# What a sigma subunit asks of a nanobody, one change at a time

The surface in question is built from helices and a loop. Greasy side chains from an early helix lie beside a short loop and the start of the helix that follows it, while a later helix adds a more polar, acidic edge. The target is the RNA polymerase subunit sigma from Kibdelosporangium aridum, possibly a single domain of it. Sigma subunits guide bacterial RNA polymerase to promoters. The binder is a nanobody, a single-domain antibody. Everything here, structures and outcomes alike, comes from a model's judgement of the interface and not from a measurement.

Target sequence: MSLGDIVVSTIKPVVVRYCRARIGRQDGSFAVADLVAKETLHAVLRSLTAEREPLLAITYRMAVKNVAKELKGEPGCADAALNVSVLPDGEREVLILRAMCGLTAEQTAEAIGSTPADVRMAQHRALEKLRKSSQLDGRVTRFGHGATMETLSERC

Starting nanobody sequence: QVQLQESGGGLVQAGGSLRLSCAASGGTLVFSRVGWFRQAPGKEREFVAASNWNGGGTYYADSVRGRFTISRDNAKNTVYLEMNSLKPEDTAVYYCAAKLLLTADYSRPSAYNFWGQGTQVTVSS

Folding the sequences together gives this model.
């Protein structure tokens, strides 16, 4: 089994989930996000012989670059159910990597160049901000009525 | 293609020292962790030591703590195991192993993606 085959099988789920979380659906489909994920896998493979850093750090850097190129500086149309737009960029990234991509705190720290302690703290802060935001909205609207979720998703 | 090659094994008297080397090629430094395992005749392969690429984390089996030191030289793409105060029970084939993603499971052989061929260490009384 080649290094390329092992690398792809290892990172493909993470890359696909990251791109989908950042880009979201366009016209009801993840086709754009999945294309960016495919481009990201190719970019990682091209850099393997030249890179001297852990695989997840390379992977994250390429994914961020290709997502940014696709978004052209605009906020993504991430699934409205996540509501991550209320988070600082750093907390948003940690939450995506931990909750959406399924990385451990150790893996996330390796990807973003941080420590596991700081990753756990950032995730805690992100979740508390989302919980407080949901509770404030819940006082005005309720889940299951659709109005709040529809209003939040109108940006996409 | 990733290749790991151990060297530095041999025969040494009890109380002596050896340094094992593990040279990596074909995908160097994409690893998140490199580890050393050993297997004595008739026994299961057991964890010896591991080192994380980032964060400087190192881990040792209790049987070698204080006697063995794992280190790496990133310029040479090489990981070392310094073995001091060697005992006859350290006699084994020593394997270098590498993994692509960090997990909490640093001591199970199944957590490692790539393996070297092994080098024999024999410690005589």
């Amino acid at each position: 089994m080649s290094l390329g085959d092992i690398v792809v099988s290892t990172i493909k789920p993470v890359v696909v989930r990251y791109c989908r979380a950042r880009i979201g659906r366009q016209d009801g489909s993840f086709a754009v996000a999945d294309l960016v994920a495919k481009e990201t896998l190719h970019a990682v493979l091209r850099s393997l012989t030249a890179e001297r850093e852990p695989l997840l750090a390379i992977t994250y850097r390429m994914a961020v670059k290709n997502v940014a190129k696709e978004l052209k500086g605009e906020p993504g149309c991430a699934d409205a159910a996540l509501n991550v737009s209320v988070l600082p960029d750093g907390e948003r990234e940690v939450l995506i990597l931990r909750a959406m991509c399924g990385l451990t705190a150790e893996q996330t720290a390796e990807a973003i160049g941080s420590t596991p302690a700081d990753v756990r703290m950032a995730q805690h802060r992100a979740l508390e901000k989302l919980r407080k935001s949901s509770q404030l909205d819940g006082r005005v609207t309720r889940f299951g009525h659709g109005a709040t979720m529809e209003t939040l998703s109108e940006r996409c | 293609q990733v290749q790991l090659q151990e060297s530095g094994g041999g025969l040494v008297q009890a109380g002596g020292s050896l340094r094992l080397s593990c040279a990596a090629s074909g995908g160097t430094l994409v690893f998140s962790r490199v580890g050393w395992f050993r297997q004595a005749p008739g026994k299961e392969r057991e964890f010896v030591a591991a080192s994380n690429w980032n964060g400087g984390g190192t881990y040792y089996a209790d049987s070698v703590r204080g006697r063995f030191t794992i280190s790496r030289d990133n310029a040479k793409n090489t990981v070392y195991l310094e073995m001091n105060s060697l005992k006859p029970e350290d006699t084994a084939v020593y394997y270098c192993a590498a993994k692509l993603l960090l997990t909490a499971d640093y001591s199970r052989p199944s957590a490692y993606n790539f393996w070297g061929q092994g080098t024999q260490v024999t410690v005589s009384s």

Residues are numbered sequentially along each chain as shown, not by an antibody scheme.

In the starting model, three stretches of the nanobody meet the target. From the framework, Val2 rests against target Leu3, and the backbone of Asn74 hydrogen-bonds to target Arg52. From CDR1, Val30 shares a backbone-to-backbone hydrogen bond with target Leu55, and Ser32 hydrogen-bonds to target Glu110. From CDR2, Trp53 covers target Pro54. CDR3 supplies the largest share: Leu100 meets target Leu55, Leu101 meets target Thr10 and Leu56, Leu102 lies along target Glu106 and Glu110 while its backbone hydrogen-bonds to target Gln107, and Phe114 sits on target Leu3 and Ile6.

Each mutant below is made from the working design, the best one so far, and compared with it.

## Phe31→Leu

Q: Phe31 is in CDR1 and only grazes target Pro54. What happens when its aromatic ring is replaced by a smaller aliphatic side chain?

A: The mutant scores below the starting design, which remains the working design. The model does not settle on a placement for Leu31, so its contacts cannot be read. Phe31 had little contact to lose, so the contacts do not explain the predicted loss.

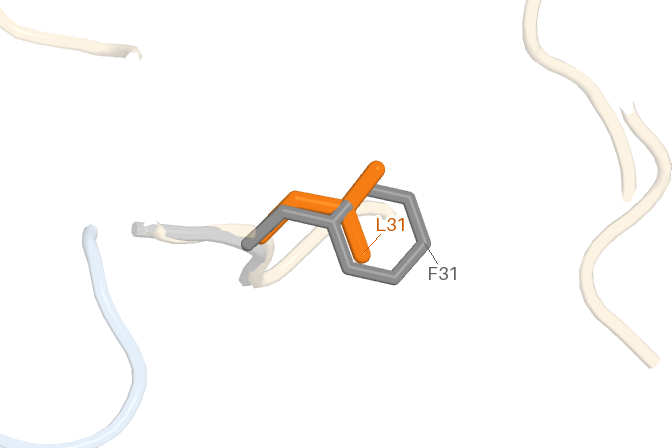
Close-up of Phe31→Leu, old side chain in gray and new one in orange; target residues are blue in these views, but none is close enough to be drawn here. Dashes in these pictures mark polar contacts in a single prediction; the text follows the consensus of the predictions, so the two can differ.

## Val30→Glu

Q: Next door in CDR1, Val30 reaches target Leu55 through a backbone-to-backbone hydrogen bond. How does the interface respond to a negatively charged side chain here?

A: The modelled interface deteriorates, and the working design stands. Glu30 has no reliable modelled position. A likely reason is that a charged group suits this spot less well than valine's small, nonpolar one, with target Leu55 and Pro54 close by.

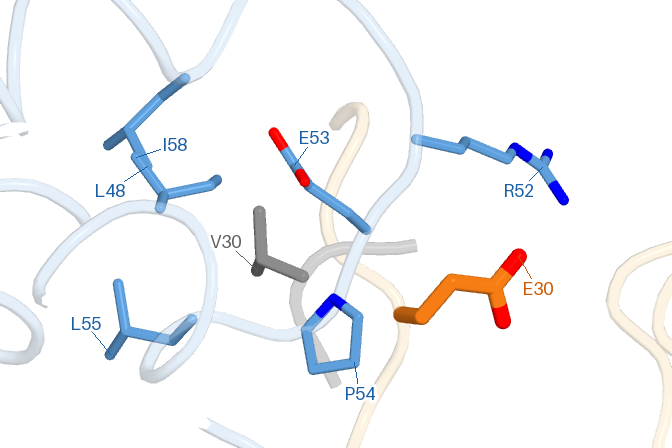
Close-up of Val30→Glu with target Leu48, Arg52, Glu53, Pro54, Leu55 and Ile58.

## Leu102→Met + Phe114→Met

Q: Two CDR3 residues become methionine together. Leu102 lies along target Glu106 and Glu110, with its backbone bonded to target Gln107; Phe114 covers target Leu3 and Ile6. Can a flexible, nonpolar side chain serve in both places?

A: The mutant underperforms in silico by a wide margin and is not carried forward. Neither methionine is placed with confidence. Losing the aromatic ring at 114 may matter, but the two changes arrive together and the blame cannot be divided.

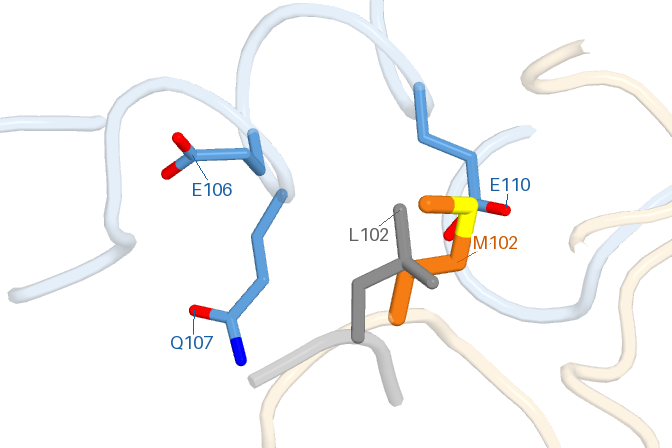
Close-up of Leu102→Met, laid onto the earlier design's pose, with target Glu106, Gln107 and Glu110.

## Ser32→Asp

Q: Ser32, in CDR1, hydrogen-bonds to target Glu110. What does an acidic side chain do in its place?

A: It comes out behind in the prediction, so serine stays. The model gives no dependable contacts for Asp32. The probable problem is charge: aspartate and target Glu110 are both normally negative and should repel each other.

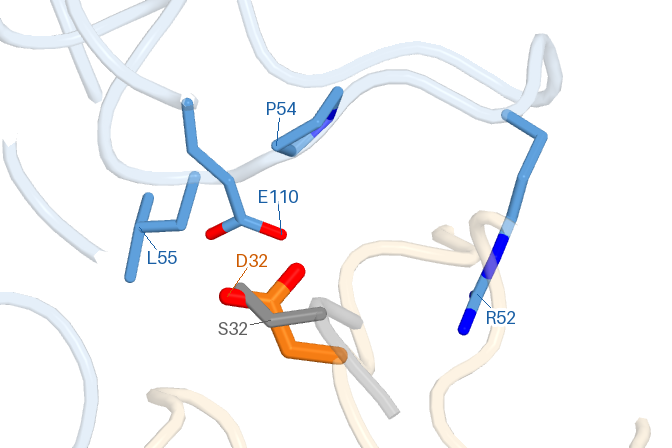
Close-up of Ser32→Asp with target Arg52, Pro54, Leu55 and Glu110.

## Ser32→Arg

Q: The same serine, with the same hydrogen bond to target Glu110, now gives way to a long, positively charged side chain. Does opposite charge help?

A: The predicted loss is large, and the working design is unchanged. Arg32 has no trustworthy placement, so no salt bridge can be claimed. Arginine is far bulkier than serine, and size may outweigh the favorable charge here.

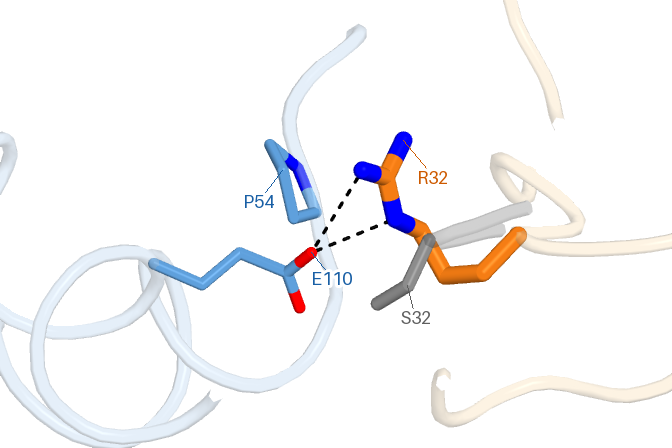
Close-up of Ser32→Arg with target Pro54 and Glu110.

## Asn54→Gly + Leu100→Ser

Q: In CDR2, Asn54 comes only lightly near target Pro54 and Glu110. In CDR3, Leu100 rests on target Leu55. What follows when the first loses its side chain and the second becomes small and polar?

A: This mutant scores below the working design, which is kept. Neither new residue is modelled with confidence. Serine offers much less nonpolar surface to target Leu55 than leucine does, a plausible cause, though the glycine may contribute too.

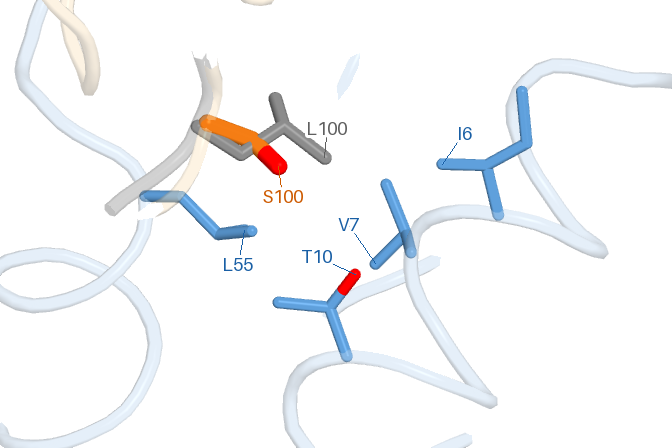
Close-up of Leu100→Ser, laid onto the earlier design's pose, with target Ile6, Val7, Thr10 and Leu55.

## Thr28→Val + Asp105→Gln

Q: Thr28, at the start of CDR1, lightly meets target Glu51 and Arg52. Asp105, in CDR3, has no lasting contact with the target. What do a nonpolar residue at 28 and a neutral one at 105 bring?

A: The prediction hardly moves, and the working design stays as it was. Val28 now rests on target Leu48 and Thr49, while Gln105 still touches nothing steadily. The new contacts at 28 evidently bring no net predicted gain in this pairing.

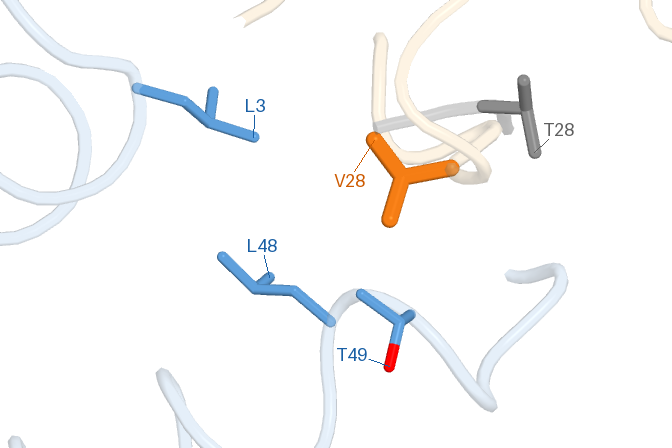
Close-up of Thr28→Val with target Leu3, Leu48 and Thr49.

## Leu100→Ala + Leu101→Ile

Q: These CDR3 neighbors are both nonpolar: Leu100 sits on target Leu55, and Leu101 on target Thr10 and Leu56. What if the first is trimmed and the second changes shape?

A: The modelled interface deteriorates sharply, and both leucines remain. Neither replacement has a settled position. Alanine gives up much of leucine's nonpolar surface, which could account for part of the loss, but the share owed to Ile101 is unknown.

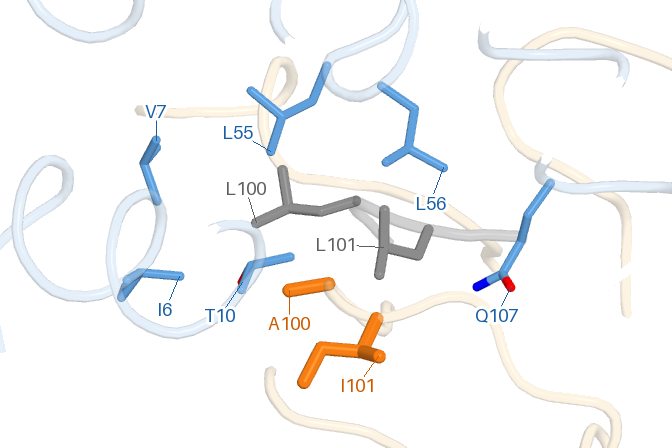
Close-up of Leu101→Ile and Leu100→Ala with target Ile6, Val7, Thr10, Leu55, Leu56 and Gln107.

## Asn113→Gly

Q: Asn113 is near the end of CDR3, beside Phe114, and makes no steady contact with the target. Does removing its side chain register at all?

A: It does: the mutant outperforms its parent in silico and becomes the working design. Gly113 makes no steady contact either, so the gain is not explained by direct touch. Glycine's extra backbone freedom may let the loop settle better, though that is only an inference.

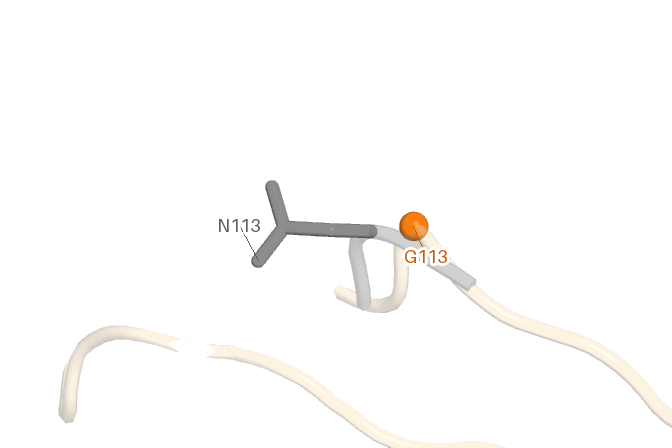
Close-up of Asn113→Gly, with no target residue close enough to be drawn.

## Leu101→Tyr

Q: With Gly113 in place, Leu101 still meets target Thr10 and Leu56. How does a large aromatic side chain carrying a hydroxyl group fare there?

A: It falls far behind in the prediction, and Leu101 is retained. The model finds no reliable placement for Tyr101. The space beside target Thr10 and Leu56 may simply suit leucine's smaller bulk.

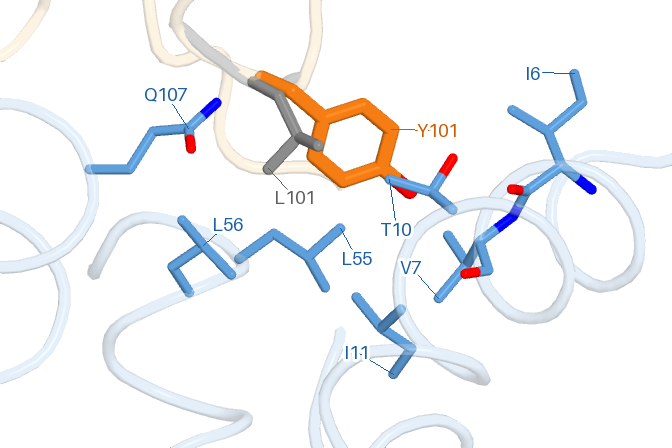
Close-up of Leu101→Tyr, laid onto the earlier design's pose, with target Ile6, Val7, Thr10, Ile11, Leu55, Leu56 and Gln107.

## Leu101→Phe + Phe114→Asp

Q: Leu101, on target Thr10 and Leu56, becomes aromatic without a hydroxyl. Phe114, now resting on target Leu3, becomes acidic. What does the pair do?

A: The predicted loss is again large, and neither change is kept. Both new side chains lack a confident position. A charged aspartate is a poor match for nonpolar target Leu3, but Phe101 may also do harm, and this mutant cannot separate them.

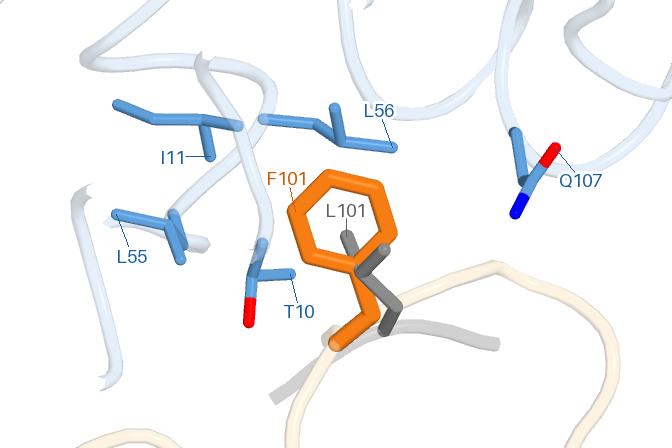
Close-up of Leu101→Phe with target Thr10, Ile11, Leu55, Leu56 and Gln107.

## Leu29→Ile

Q: Leu29, in CDR1, lies against target Leu3. Does it matter if the side chain keeps its size and greasiness but branches closer to the backbone?

A: Yes, for the better: the modelled interface improves, and Ile29 joins the working design. It touches the same target residue, Leu3, so the list of contacts does not explain the gain. A slightly better fit of shape is possible.

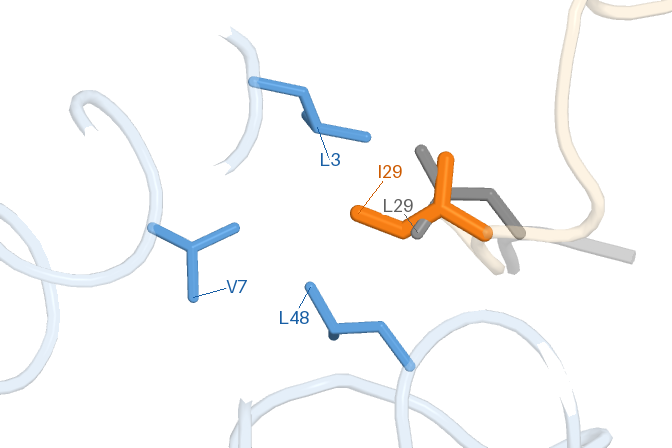
Close-up of Leu29→Ile with target Leu3, Val7 and Leu48.

## Ser32→Arg + Leu101→Phe

Q: Two substitutions met earlier now come together on the updated design. Ser32 still hydrogen-bonds to target Glu110, and Leu101 still covers target Thr10 and Leu56. Does the new background accommodate them?

A: The mutant scores far below the working design, which is unchanged. Neither side chain is placed reliably. Both replacements are bulkier than the originals, so crowding is a reasonable suspicion, with no way to apportion it.

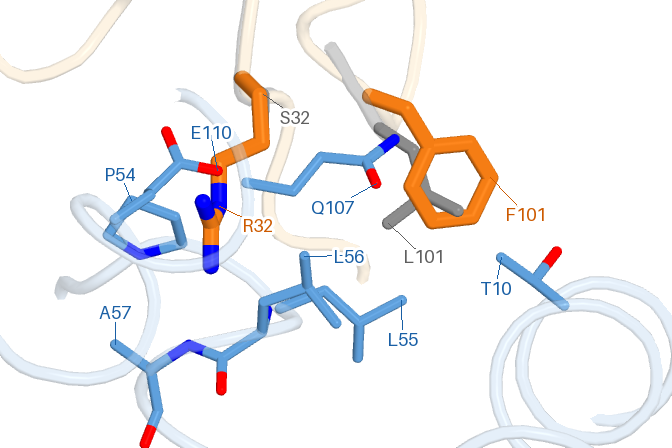
Close-up of Leu101→Phe and Ser32→Arg, laid onto the earlier design's pose, with target Thr10, Pro54, Leu55, Leu56, Ala57, Gln107 and Glu110.

## Lys99→Val + Leu100→Ile

Q: At the start of CDR3, Lys99 has no steady contact with the target, while Leu100 rests on target Leu55. What happens when the first loses its charge and the second changes branching?

A: This mutant comes out ahead in the prediction and becomes the working design. Val99 still makes no steady contact, but Ile100 now meets target Val7 and Thr10 as well as Leu55, and the unchanged Leu101 gains target Gln107. The wider nonpolar contact may help, though the two changes are not separated.

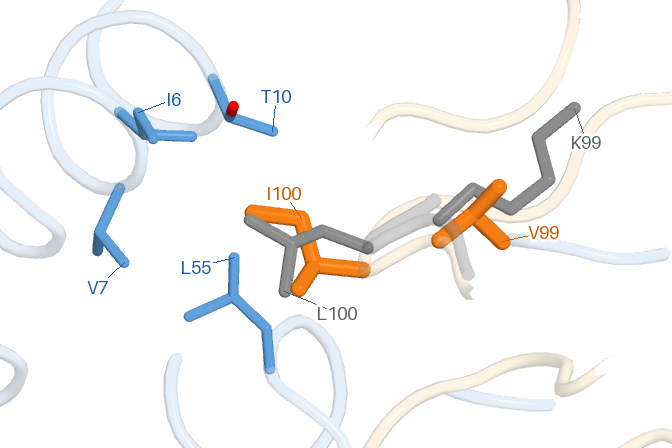
Close-up of Leu100→Ile and Lys99→Val with target Ile6, Val7, Thr10 and Leu55.

## Gly57→Ser

Q: Gly57 belongs to CDR2 and makes no steady contact with the target. Does a small polar side chain there alter anything?

A: The score is essentially level, and glycine stays. Ser57 touches nothing steadily itself, yet nearby Asn54 now rests on target Glu110, and its side chain hydrogen-bonds to the backbone of target Ser114. These extra contacts do not translate into a predicted gain.

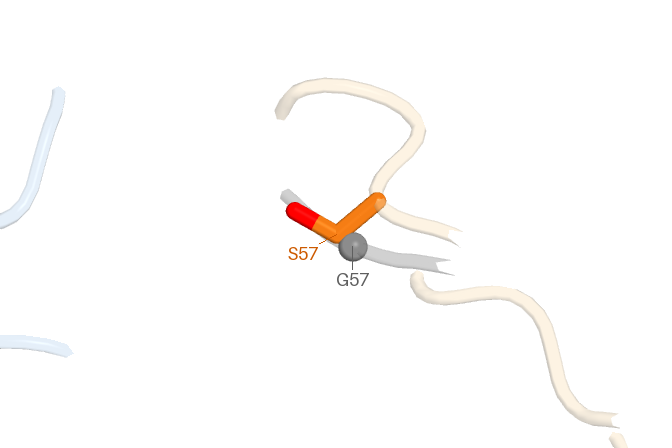
Close-up of Gly57→Ser, with no target residue close enough to be drawn.

## Ile29→Thr

Q: Ile29 now lies against both target Leu3 and Leu48. Threonine also branches near the backbone but carries a hydroxyl. Is the shape enough?

A: The modelled interface deteriorates greatly, and Ile29 remains. Thr29 only skims target Leu48, Glu51, Arg52 and Glu53, and its contact with Leu3 is gone. Threonine is more polar and less greasy than isoleucine, which probably makes it a weaker partner for these leucines.

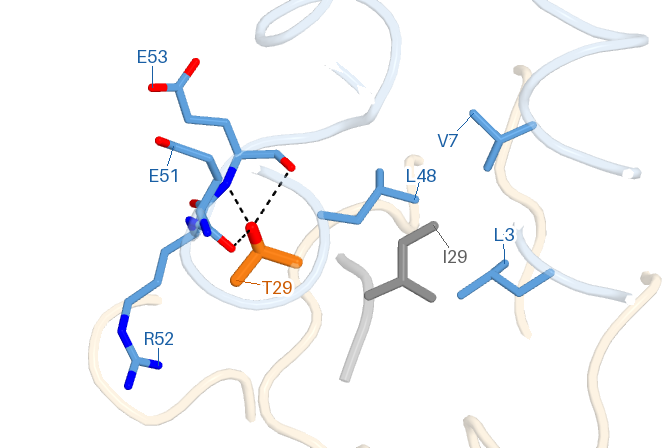
Close-up of Ile29→Thr with target Leu3, Val7, Leu48, Glu51, Arg52 and Glu53.

## Ile100→Leu + Ala111→Val

Q: Ile100 touches target Val7, Thr10 and Leu55; Ala111, also in CDR3, has no steady contact. What if 100 returns to leucine while 111 grows slightly?

A: The two designs are practically tied, so the working design is kept. Leu100 touches only target Leu55, Val111 adds no steady contact, and Leu101 loses target Gln107. Fewer contacts without a predicted loss suggest that leucine is tolerable at 100, unless Val111 is compensating.

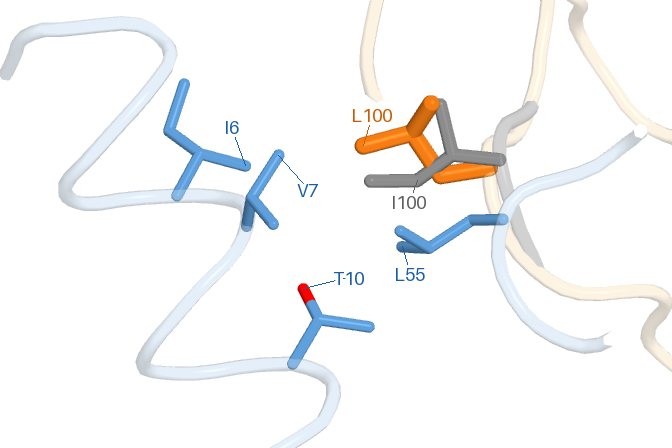
Close-up of Ile100→Leu with target Ile6, Val7, Thr10 and Leu55.

## Phe31→Leu on the current background

Q: Phe31 now has no steady contact with the target at all. Does exchanging its ring for leucine matter in this context?

A: It matters a great deal: the mutant underperforms by a wide margin in silico, and Phe31 stays. Leu31 makes no steady contact either. Around it, Ile29 loses target Leu48 and Phe114 loses target Leu3, while the side chain of Thr28 gains a hydrogen bond to the backbone of target Leu48. Phe31 may therefore act indirectly, by supporting its neighbors.

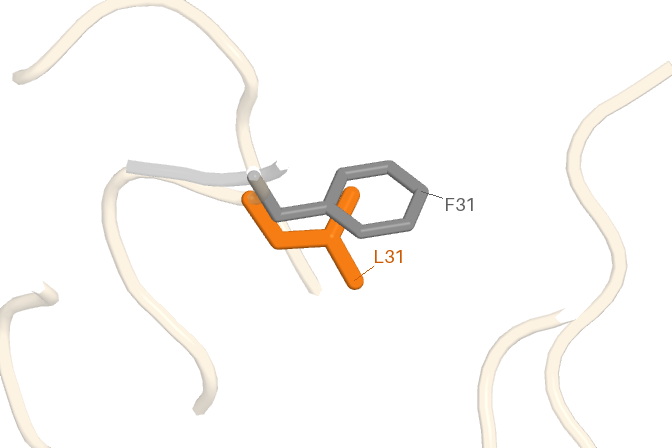
Close-up of Phe31→Leu on the later design, with no target residue close enough to be drawn.

## The final design

The best design carries four changes from the start: Leu29→Ile, Lys99→Val, Leu100→Ile and Asn113→Gly. It scores far above the starting design in the prediction, and its modelled interface is confident.

Final nanobody sequence: QVQLQESGGGLVQAGGSLRLSCAASGGTIVFSRVGWFRQAPGKEREFVAASNWNGGGTYYADSVRGRFTISRDNAKNTVYLEMNSLKPEDTAVYYCAAVILLTADYSRPSAYGFWGQGTQVTVSS

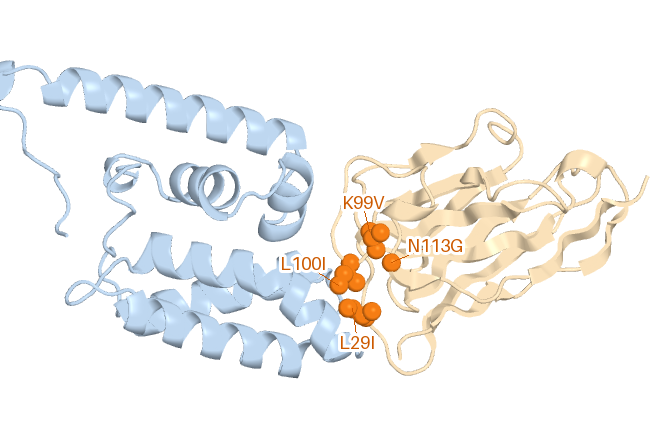
The whole final complex, with the target in pale blue, the binder in pale orange and the side chains that differ from the start as orange spheres.

## What this target wants from a binder

The predictions favor a greasy core with a few well-placed polar contacts. At binder position 29, a nonpolar aliphatic side chain faces target Leu3 and Leu48: isoleucine scores above leucine, and threonine falls far below. Position 100 also favors a sizable aliphatic residue against target Val7, Thr10 and Leu55. Isoleucine and leucine both look workable, while the mutants with serine or alanine there lose, each alongside a second change.

Leucine is the safest choice at 101, beside target Thr10, Leu56 and Gln107. Tyrosine alone is costly; phenylalanine and isoleucine appear only in losing pairs. Leu102 and Phe114 are also best kept, although their replacements were never tested singly.

At 32, the predictions favor a small, neutral, polar residue near target Glu110. Aspartate and arginine both lose, so opposite charge alone is no recipe. Val30 should stay nonpolar, not acidic. Val2 and Trp53 complete the modelled contact with target Leu3 and Pro54, but no mutant probes them.

Finally, residues that do not touch the target still count. Phe31 is worth keeping despite its lack of steady contact, and glycine at 113 brings a predicted gain without touching anything. New contacts, in turn, are no guarantee: those gained with Thr28→Val and Gly57→Ser leave the prediction level.